# Interface edits in a nanobody designed against a hemerythrin domain-containing protein

The target was a hemerythrin domain-containing protein from Burkholderiales.

Target sequence: MKQQPAYEDAIDLLDADHKLVKKLFIDFGALVEDDAPPQFKQLVAAKICRELTIHAQVEEEIFYPAVREAIGDEALMDEAEAEHAQAKELIAKIEGMEADDEGFDDAVKSLGEMIDEHVHEEREQIFLKAKYADLDLRGMVPDLVARKKALQPGKPAPSRAKKTTRASAKKEHA

Starting nanobody, numbered sequentially: DVQLQASGGGSVQAGGSLRLSCVASQNLANMYYAGWYRQVPGSQRERVALIMDALISIAGSVEGRFTISRDNAKNSIYLQMNNLKPEDSAVYYCRASNEAYYWGQGTQVTVSS

Predicted starting complex, target first:
């Protein structure tokens, strides 16, 4: 494992997520244009939804609370979380569909448009204000990396595909 | 941006084999899917094979004869073409999408009877 930092600061880390997701939406559009087999579209859409879910979660758990405290703009942060809620509703819809269902492609396209607008506003308002606030953006990176890693299905074995089921079982147990 | 360069075409007699290579200008591991396409003059481009992670799709017209593979360490995508037929003659292109619409330059495959 390298000893170099993977990201300069929290914004660099979050922006890398934005770039990855943008690439995935481009890949999805290309698959639609090519009339690719549904399994390919399903896989790309699933990865989009998973990446966005993890991204929103680390933002809401770690980044947004710190930024909210540092910049004192409750309305801006409330709007960002409302946009996340809207995205999560569309993600849930897509995750409940099969790629050959009527409307699947349109739902993913709508998510892409929603995310493009959200990312644009986030970069222009939240990231900009966070850069000039008294906030240790570099110091946030270890917590963000650790949380993203904990939420990724790649660390657990195949049972991670049932993470929602395991979380429900834990809640039942508790 | 990613540029993909296809090579390995040539002339071969029917029943022969060719292996096409496509080298990416950037780290292929960042490309989510890749594929091989072919086109004869005057026809639309036809998808021959796709690869994305563990998923592989091969067009029915070449199923059992062509295989696709990826070597991320060499930034390369391969098309192994076996038991070639004259109707496989075409310009073959590779594509990978990490930004829209990057095509490699084509490589000509000519199969003589």

All structures and binding outcomes here are predictions, with no experimental measurements behind them.

## 1. E99Y

The first candidate replaced the binder's E99, a CDR3 residue without persistent target contact, with tyrosine. The edit was predicted to be neutral, and the starting design remained the running best. Y99 also found no lasting partner, which probably explains the indifference, although binder L50 gained contact with target P37.

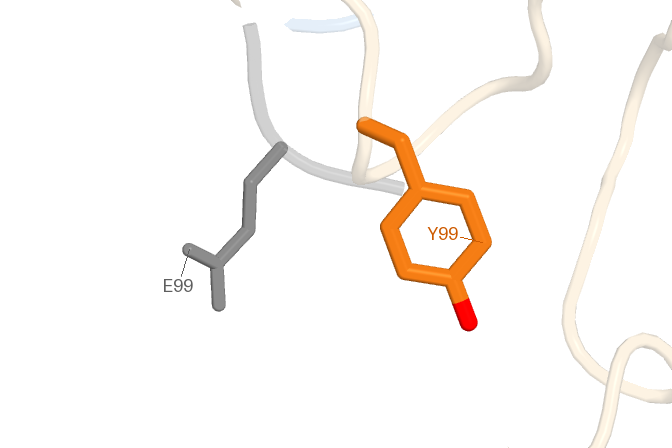
E99Y, with the old binder superimposed on the new pose (old side chain gray, new orange); target residues, blue in other close-ups, are too distant to appear. Each close-up shows one of several predicted models, with close polar atoms joined by dashes; some don't hold up in repeat predictions, and the text doesn't count them.

## 2. Y32G

Y32G removed a CDR1 ring that lay against target L24 and K47. Predicted affinity rose sharply, and the candidate became the running best. G32 only grazed target K23 and D27, and binder Y33 lost contact with D27. However, salt bridges appeared from binder D53 to target K47 and from binder R47 to target D34. The bulky tyrosine may have obstructed this pairing of charges.

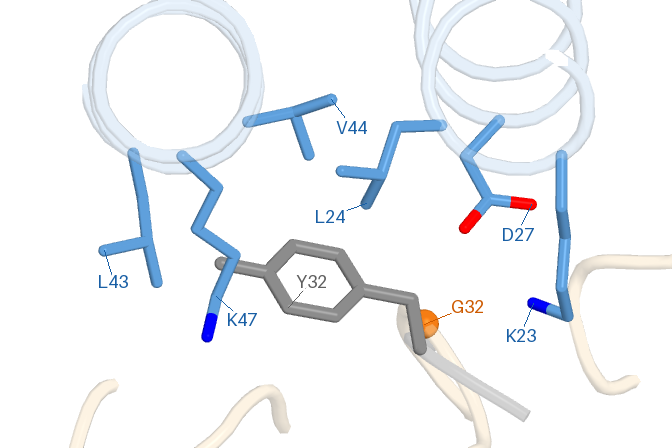
Y32G amid target K23, L24, D27 and K47.

## 3. L55A

In CDR2, L55A shortened a leucine that touched target Q39, F40 and L43. The modelled interaction got weaker, so leucine was kept. A55 reached only F40, and binder D53 also lost contact with L43. A methyl group was probably too small to cover this largely hydrophobic stretch of helix.

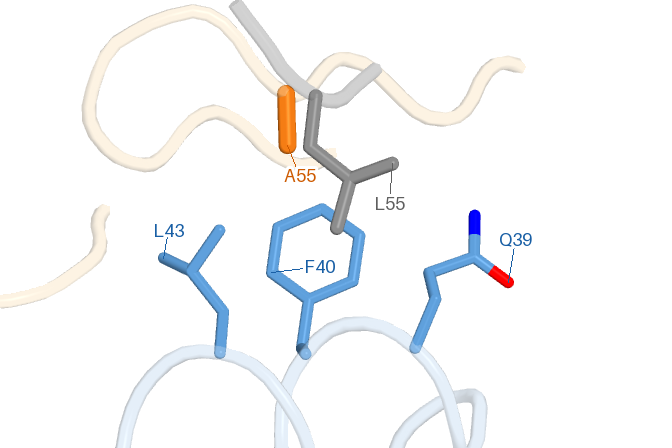
L55A beside target Q39, F40 and L43.

## 4. D53N

D53N neutralized a CDR2 aspartate that rested against target L43 and formed a salt bridge with K47. Predicted affinity fell, and the edit was dropped. N53 kept the L43 contact but lost the bridge. Because the two side chains are nearly the same size, the missing charge was the likely cause.

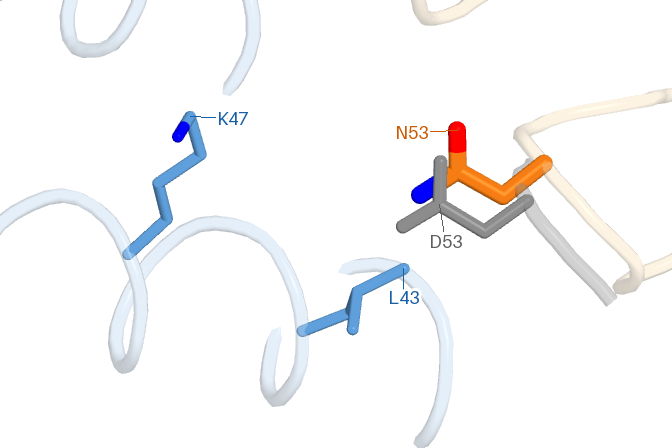
D53N with target L43 and K47.

## 5. Y33E/N98D

This candidate introduced acids at Y33 in CDR1, which contacted target A30 and L31, and at N98 in CDR3, which brushed target I26 and D27. The pair was predicted to be strongly deleterious and was discarded. E33 retained only L31, while D98 lightly touched target K23. Losing the ring and adding negative charge near target D27 could both have hurt, but the edits were not separated.

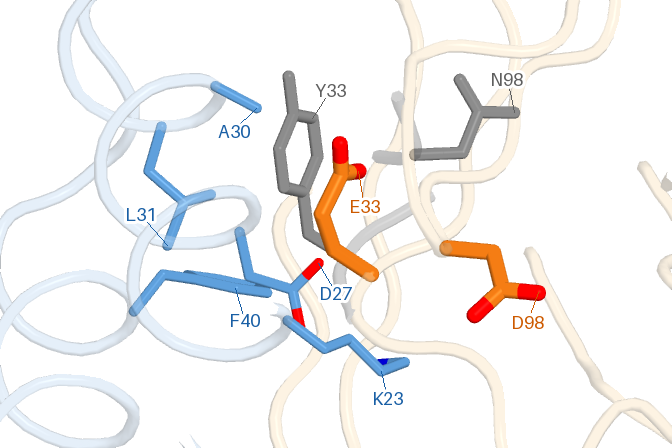
Y33E/N98D facing target K23, D27, A30 and L31.

## 6. Y33F/S57H

Y33F removed the hydroxyl from the ring lying on target A30 and L31, while S57H enlarged a CDR2 serine next to target F40. Together they were predicted to be beneficial, and both joined Y32G in the running best. Each position kept its partners, with F33 adding target D27 and H57 adding the target's loop residue P37. Broader packing plausibly explains the gain, though neither edit can be credited alone.

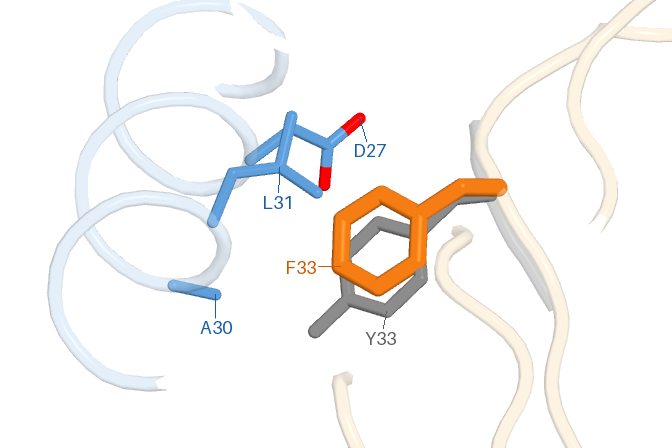
Y33F near target D27, A30 and L31, with the old binder superimposed on the new pose.

## 7. M52A

M52A truncated a CDR2 methionine that spanned target F40, L43, V44 and K47. Predicted affinity fell steeply, and methionine stayed. A52 touched F40 alone. The long, flexible side chain apparently filled a hydrophobic space along the helix that alanine left open.

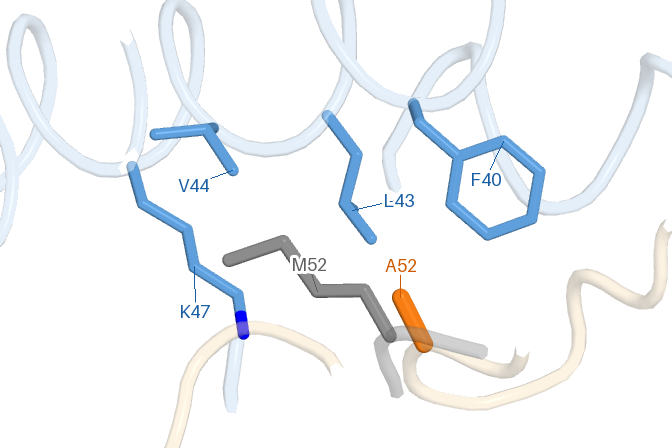
M52A against target F40, L43, V44 and K47.

## 8. A54N/L55F

Adjacent CDR2 residues were edited: A54, which had no stable target contact, and L55, which met target Q39, F40 and L43. The modelled interaction became much weaker, and neither edit was retained. N54 remained unengaged, and F55 contacted only L43. The rigid ring may have fitted less well than branched leucine, although an effect of N54 on the loop cannot be excluded.

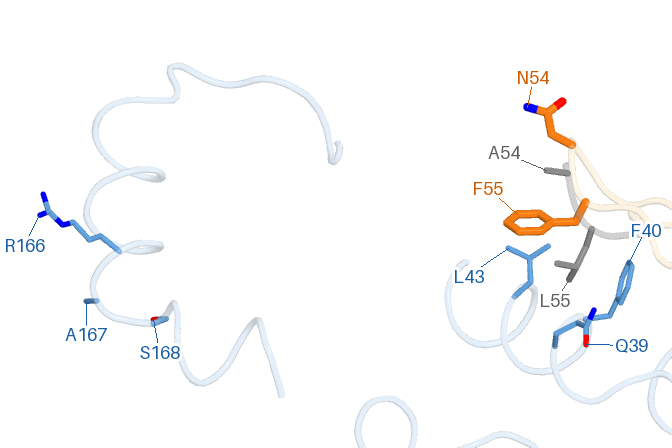
A54N/L55F with target Q39, F40, L43 and R166 to S168.

## 9. S97T/N98T

Threonines replaced CDR3 residues S97, hydrogen-bonded to target D27, and N98, now marginally touching target K23. The pair was predicted to be tolerated without clear benefit, leaving the running best unchanged. T97 kept the hydrogen bond, T98 skimmed target I26, and binder F33 lost its D27 contact. Conserving the hydroxyl at position 97 probably preserved the main interaction here.

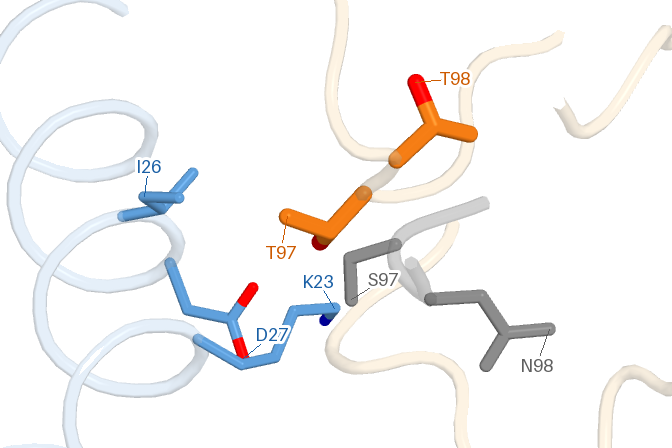
S97T/N98T beside target K23, I26 and D27.

## 10. H57E/S97M

H57E altered the binder residue lying against target P37 and F40, and S97M removed the hydroxyl bonded to target D27. This combination was predicted to be damaging and was set aside. E57 kept the same partners, whereas M97 touched target I26 and D27 without the hydrogen bond. Either that loss or a carboxylate on a nonpolar surface could have been responsible.

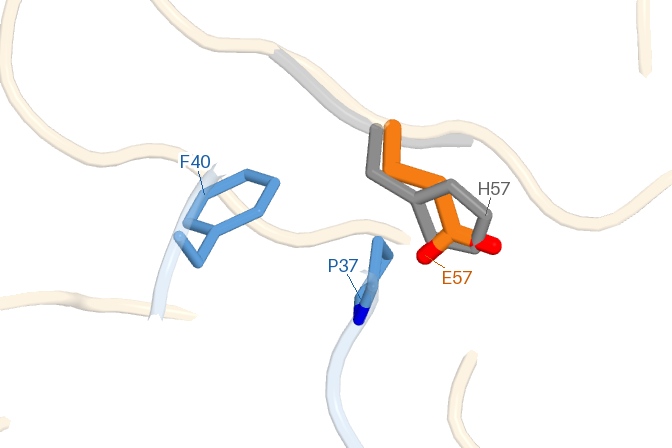
H57E next to target P37 and F40.

## 11. I56T/S97Q/Y101L

This candidate changed I56 in CDR2, which grazed target F40, along with S97 and Y101 in CDR3, which respectively hydrogen-bonded to target D27 and touched target A30. Predicted affinity rose, and all three edits entered the running best.

Q97 kept the hydrogen bond and also lay against D27 and A30, while T56 stayed peripheral and L101 made no lasting contact. Binder N98 gained a hydrogen bond to target K23, and binder E99 gained contact with K23 and a backbone hydrogen bond to D27. Binder F33 lost its D27 contact. CDR3 seems to have settled more closely on the helix, but no single edit was shown to cause this.

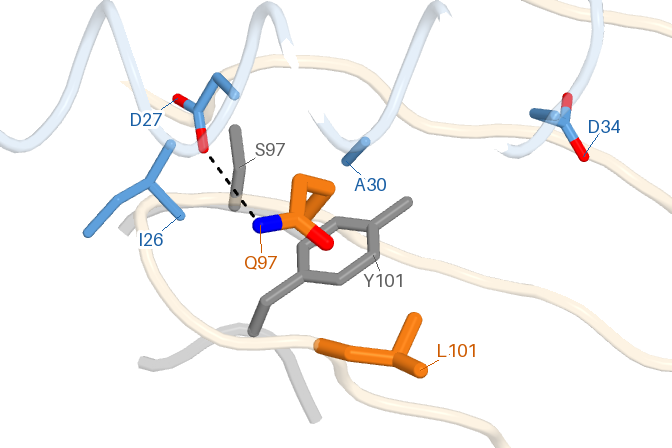
S97Q/Y101L with target I26, D27, A30 and D34.

## 12. F33A/D53N/R95N

These edits removed the binder's F33 ring from target A30 and L31 and neutralized its D53 and R95, salt-bridge partners of target K47 and D34, respectively. The candidate was predicted to be severely damaging and was not kept. A33 and N53 only brushed target L31 and L43, and N95 had no stable partner. In CDR3, Q97 also lost its hold on target D27, and N98 its bond to target K23. D53N had been deleterious alone, and the other losses probably compounded it.

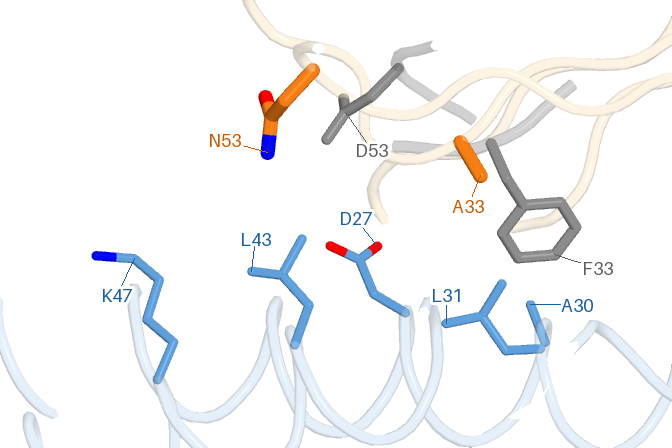
F33A/D53N with target A30, L31, L43 and K47.

## 13. F33Y/M52I/R95K

Related side chains replaced binder F33 (on target A30 and L31), M52 (on target F40, L43 and V44) and R95 (paired with target D34). Predicted affinity fell substantially, so the running best stood. Y33 added a hydrogen bond to the A30 backbone and K95 kept the salt bridge, but I52 missed V44. Binder R47 lost its bridge to D34, and binder Q97 its hydrogen bond and packing with target D27. Side-chain shape and reach thus seemed to matter beyond chemical class, though each edit's share is unknown.

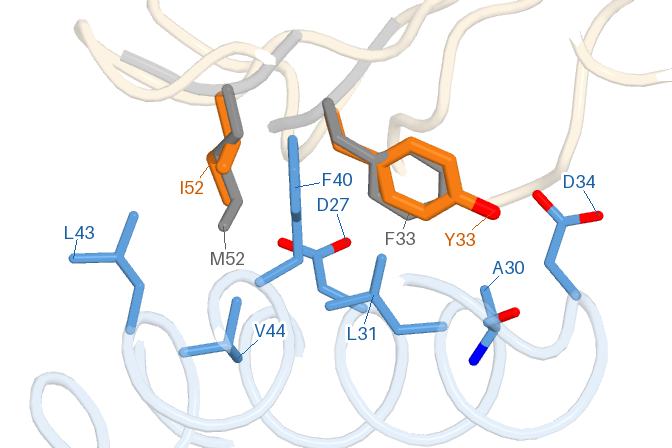
F33Y/M52I against target A30, L31, F40, L43 and V44.

## 14. Q97L

Q97L placed a nonpolar residue where glutamine had hydrogen-bonded to target D27 and contacted both D27 and A30. The modelled interaction weakened, and glutamine was retained. L97 touched D27 without bonding to it, and binder L101 picked up A30. Binder N98 and E99 lost their interactions with target K23 and D27, suggesting that the amide had helped position the neighbouring loop.

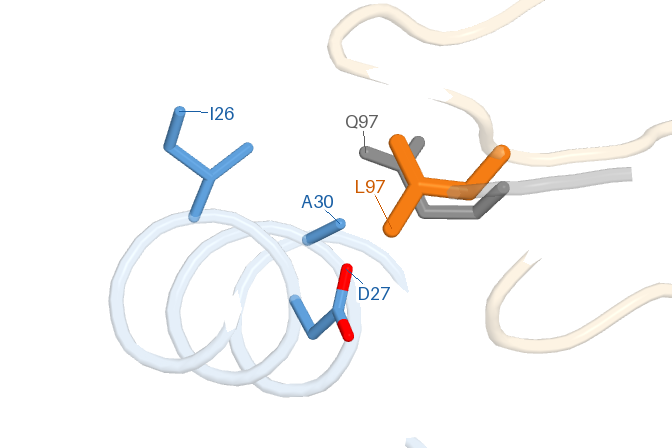
Q97L beside target I26, D27 and A30.

## 15. F33V/L50R

F33V shrank the binder side chain covering target A30 and L31, while L50R put a charge at a framework position touching target F40. The pair was predicted to be highly deleterious and was rejected. The binder could not be placed reliably, so no contacts explain the result. Poorer hydrophobic packing is only a possibility.

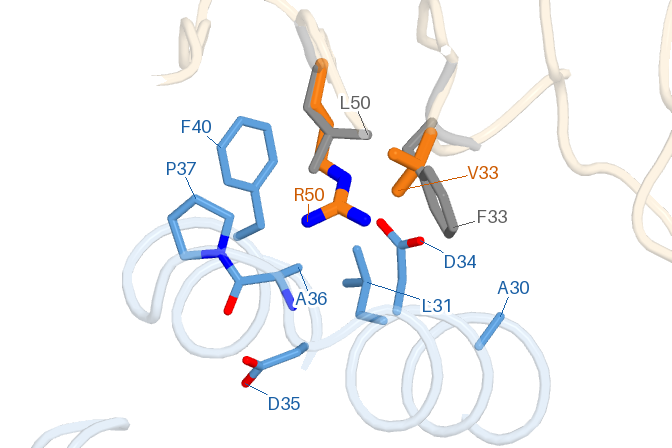
F33V/L50R superimposed on the earlier design's pose, near target A30, L31, P37 and F40.

## 16. G32D/L55F

G32D added an acid where the binder lightly touched target K23 and D27, and L55F replaced the leucine on target Q39, F40 and L43. Predicted affinity fell markedly, and neither edit was carried forward. D32 formed a salt bridge with K23 but pressed against the like-charged D27, and F55 again contacted only L43. The hydrogen bonds from binder N98 to K23 and from the binder's E99 backbone to D27 disappeared. Repulsion, crowding and a poorly fitting ring may all have contributed.

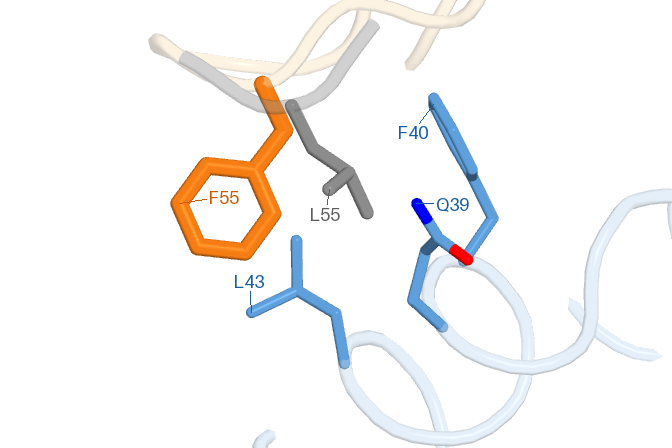
L55F against target Q39, F40 and L43.

## The final design and what the target favors

The overall best design carried Y32G/Y33F/I56T/S57H/S97Q/Y101L. Its predicted affinity was far higher than that of the start, and its interface was modelled with confidence.

Final sequence: DVQLQASGGGSVQAGGSLRLSCVASQNLANMGFAGWYRQVPGSQRERVALIMDALTHIAGSVEGRFTISRDNAKNSIYLQMNNLKPEDSAVYYCRAQNEALYWGQGTQVTVSS

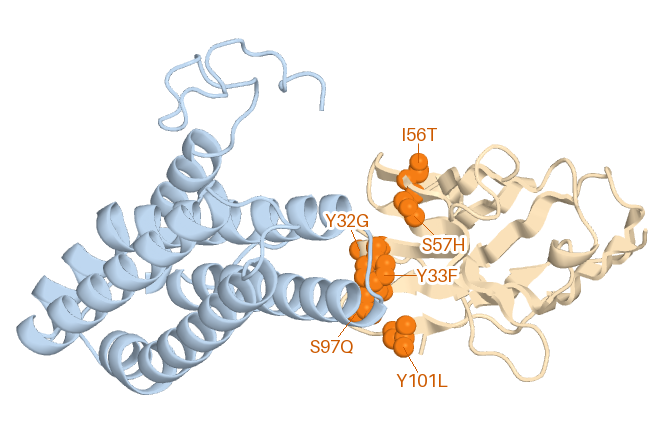
The final complex, with the target pale blue, the binder pale orange and side chains that differ from the start as orange spheres.

The predictions favor nonpolar coverage of target F40, L43 and V44 by binder L50, M52 and L55, with H57 reaching target P37. Position 52 appears to need a long, flexible side chain, and leucine suited position 55 better than the smaller and larger alternatives tried. Over target A30 and L31, they favor an aromatic residue at binder position 33, although it was never edited alone.

Around these patches, the models favor complementary polar groups: binder D53 opposite target K47, and binder R47 and R95 around target D34, joined by a hydrogen bond from binder Y37. Position 97 appears to need a hydrogen-bond donor for target D27, with glutamine accompanying the most extensive CDR3 bonding. The predictions argue against bulk and possibly negative charge at position 32, shortening M52 or L55, neutralizing D53, and making position 97 nonpolar.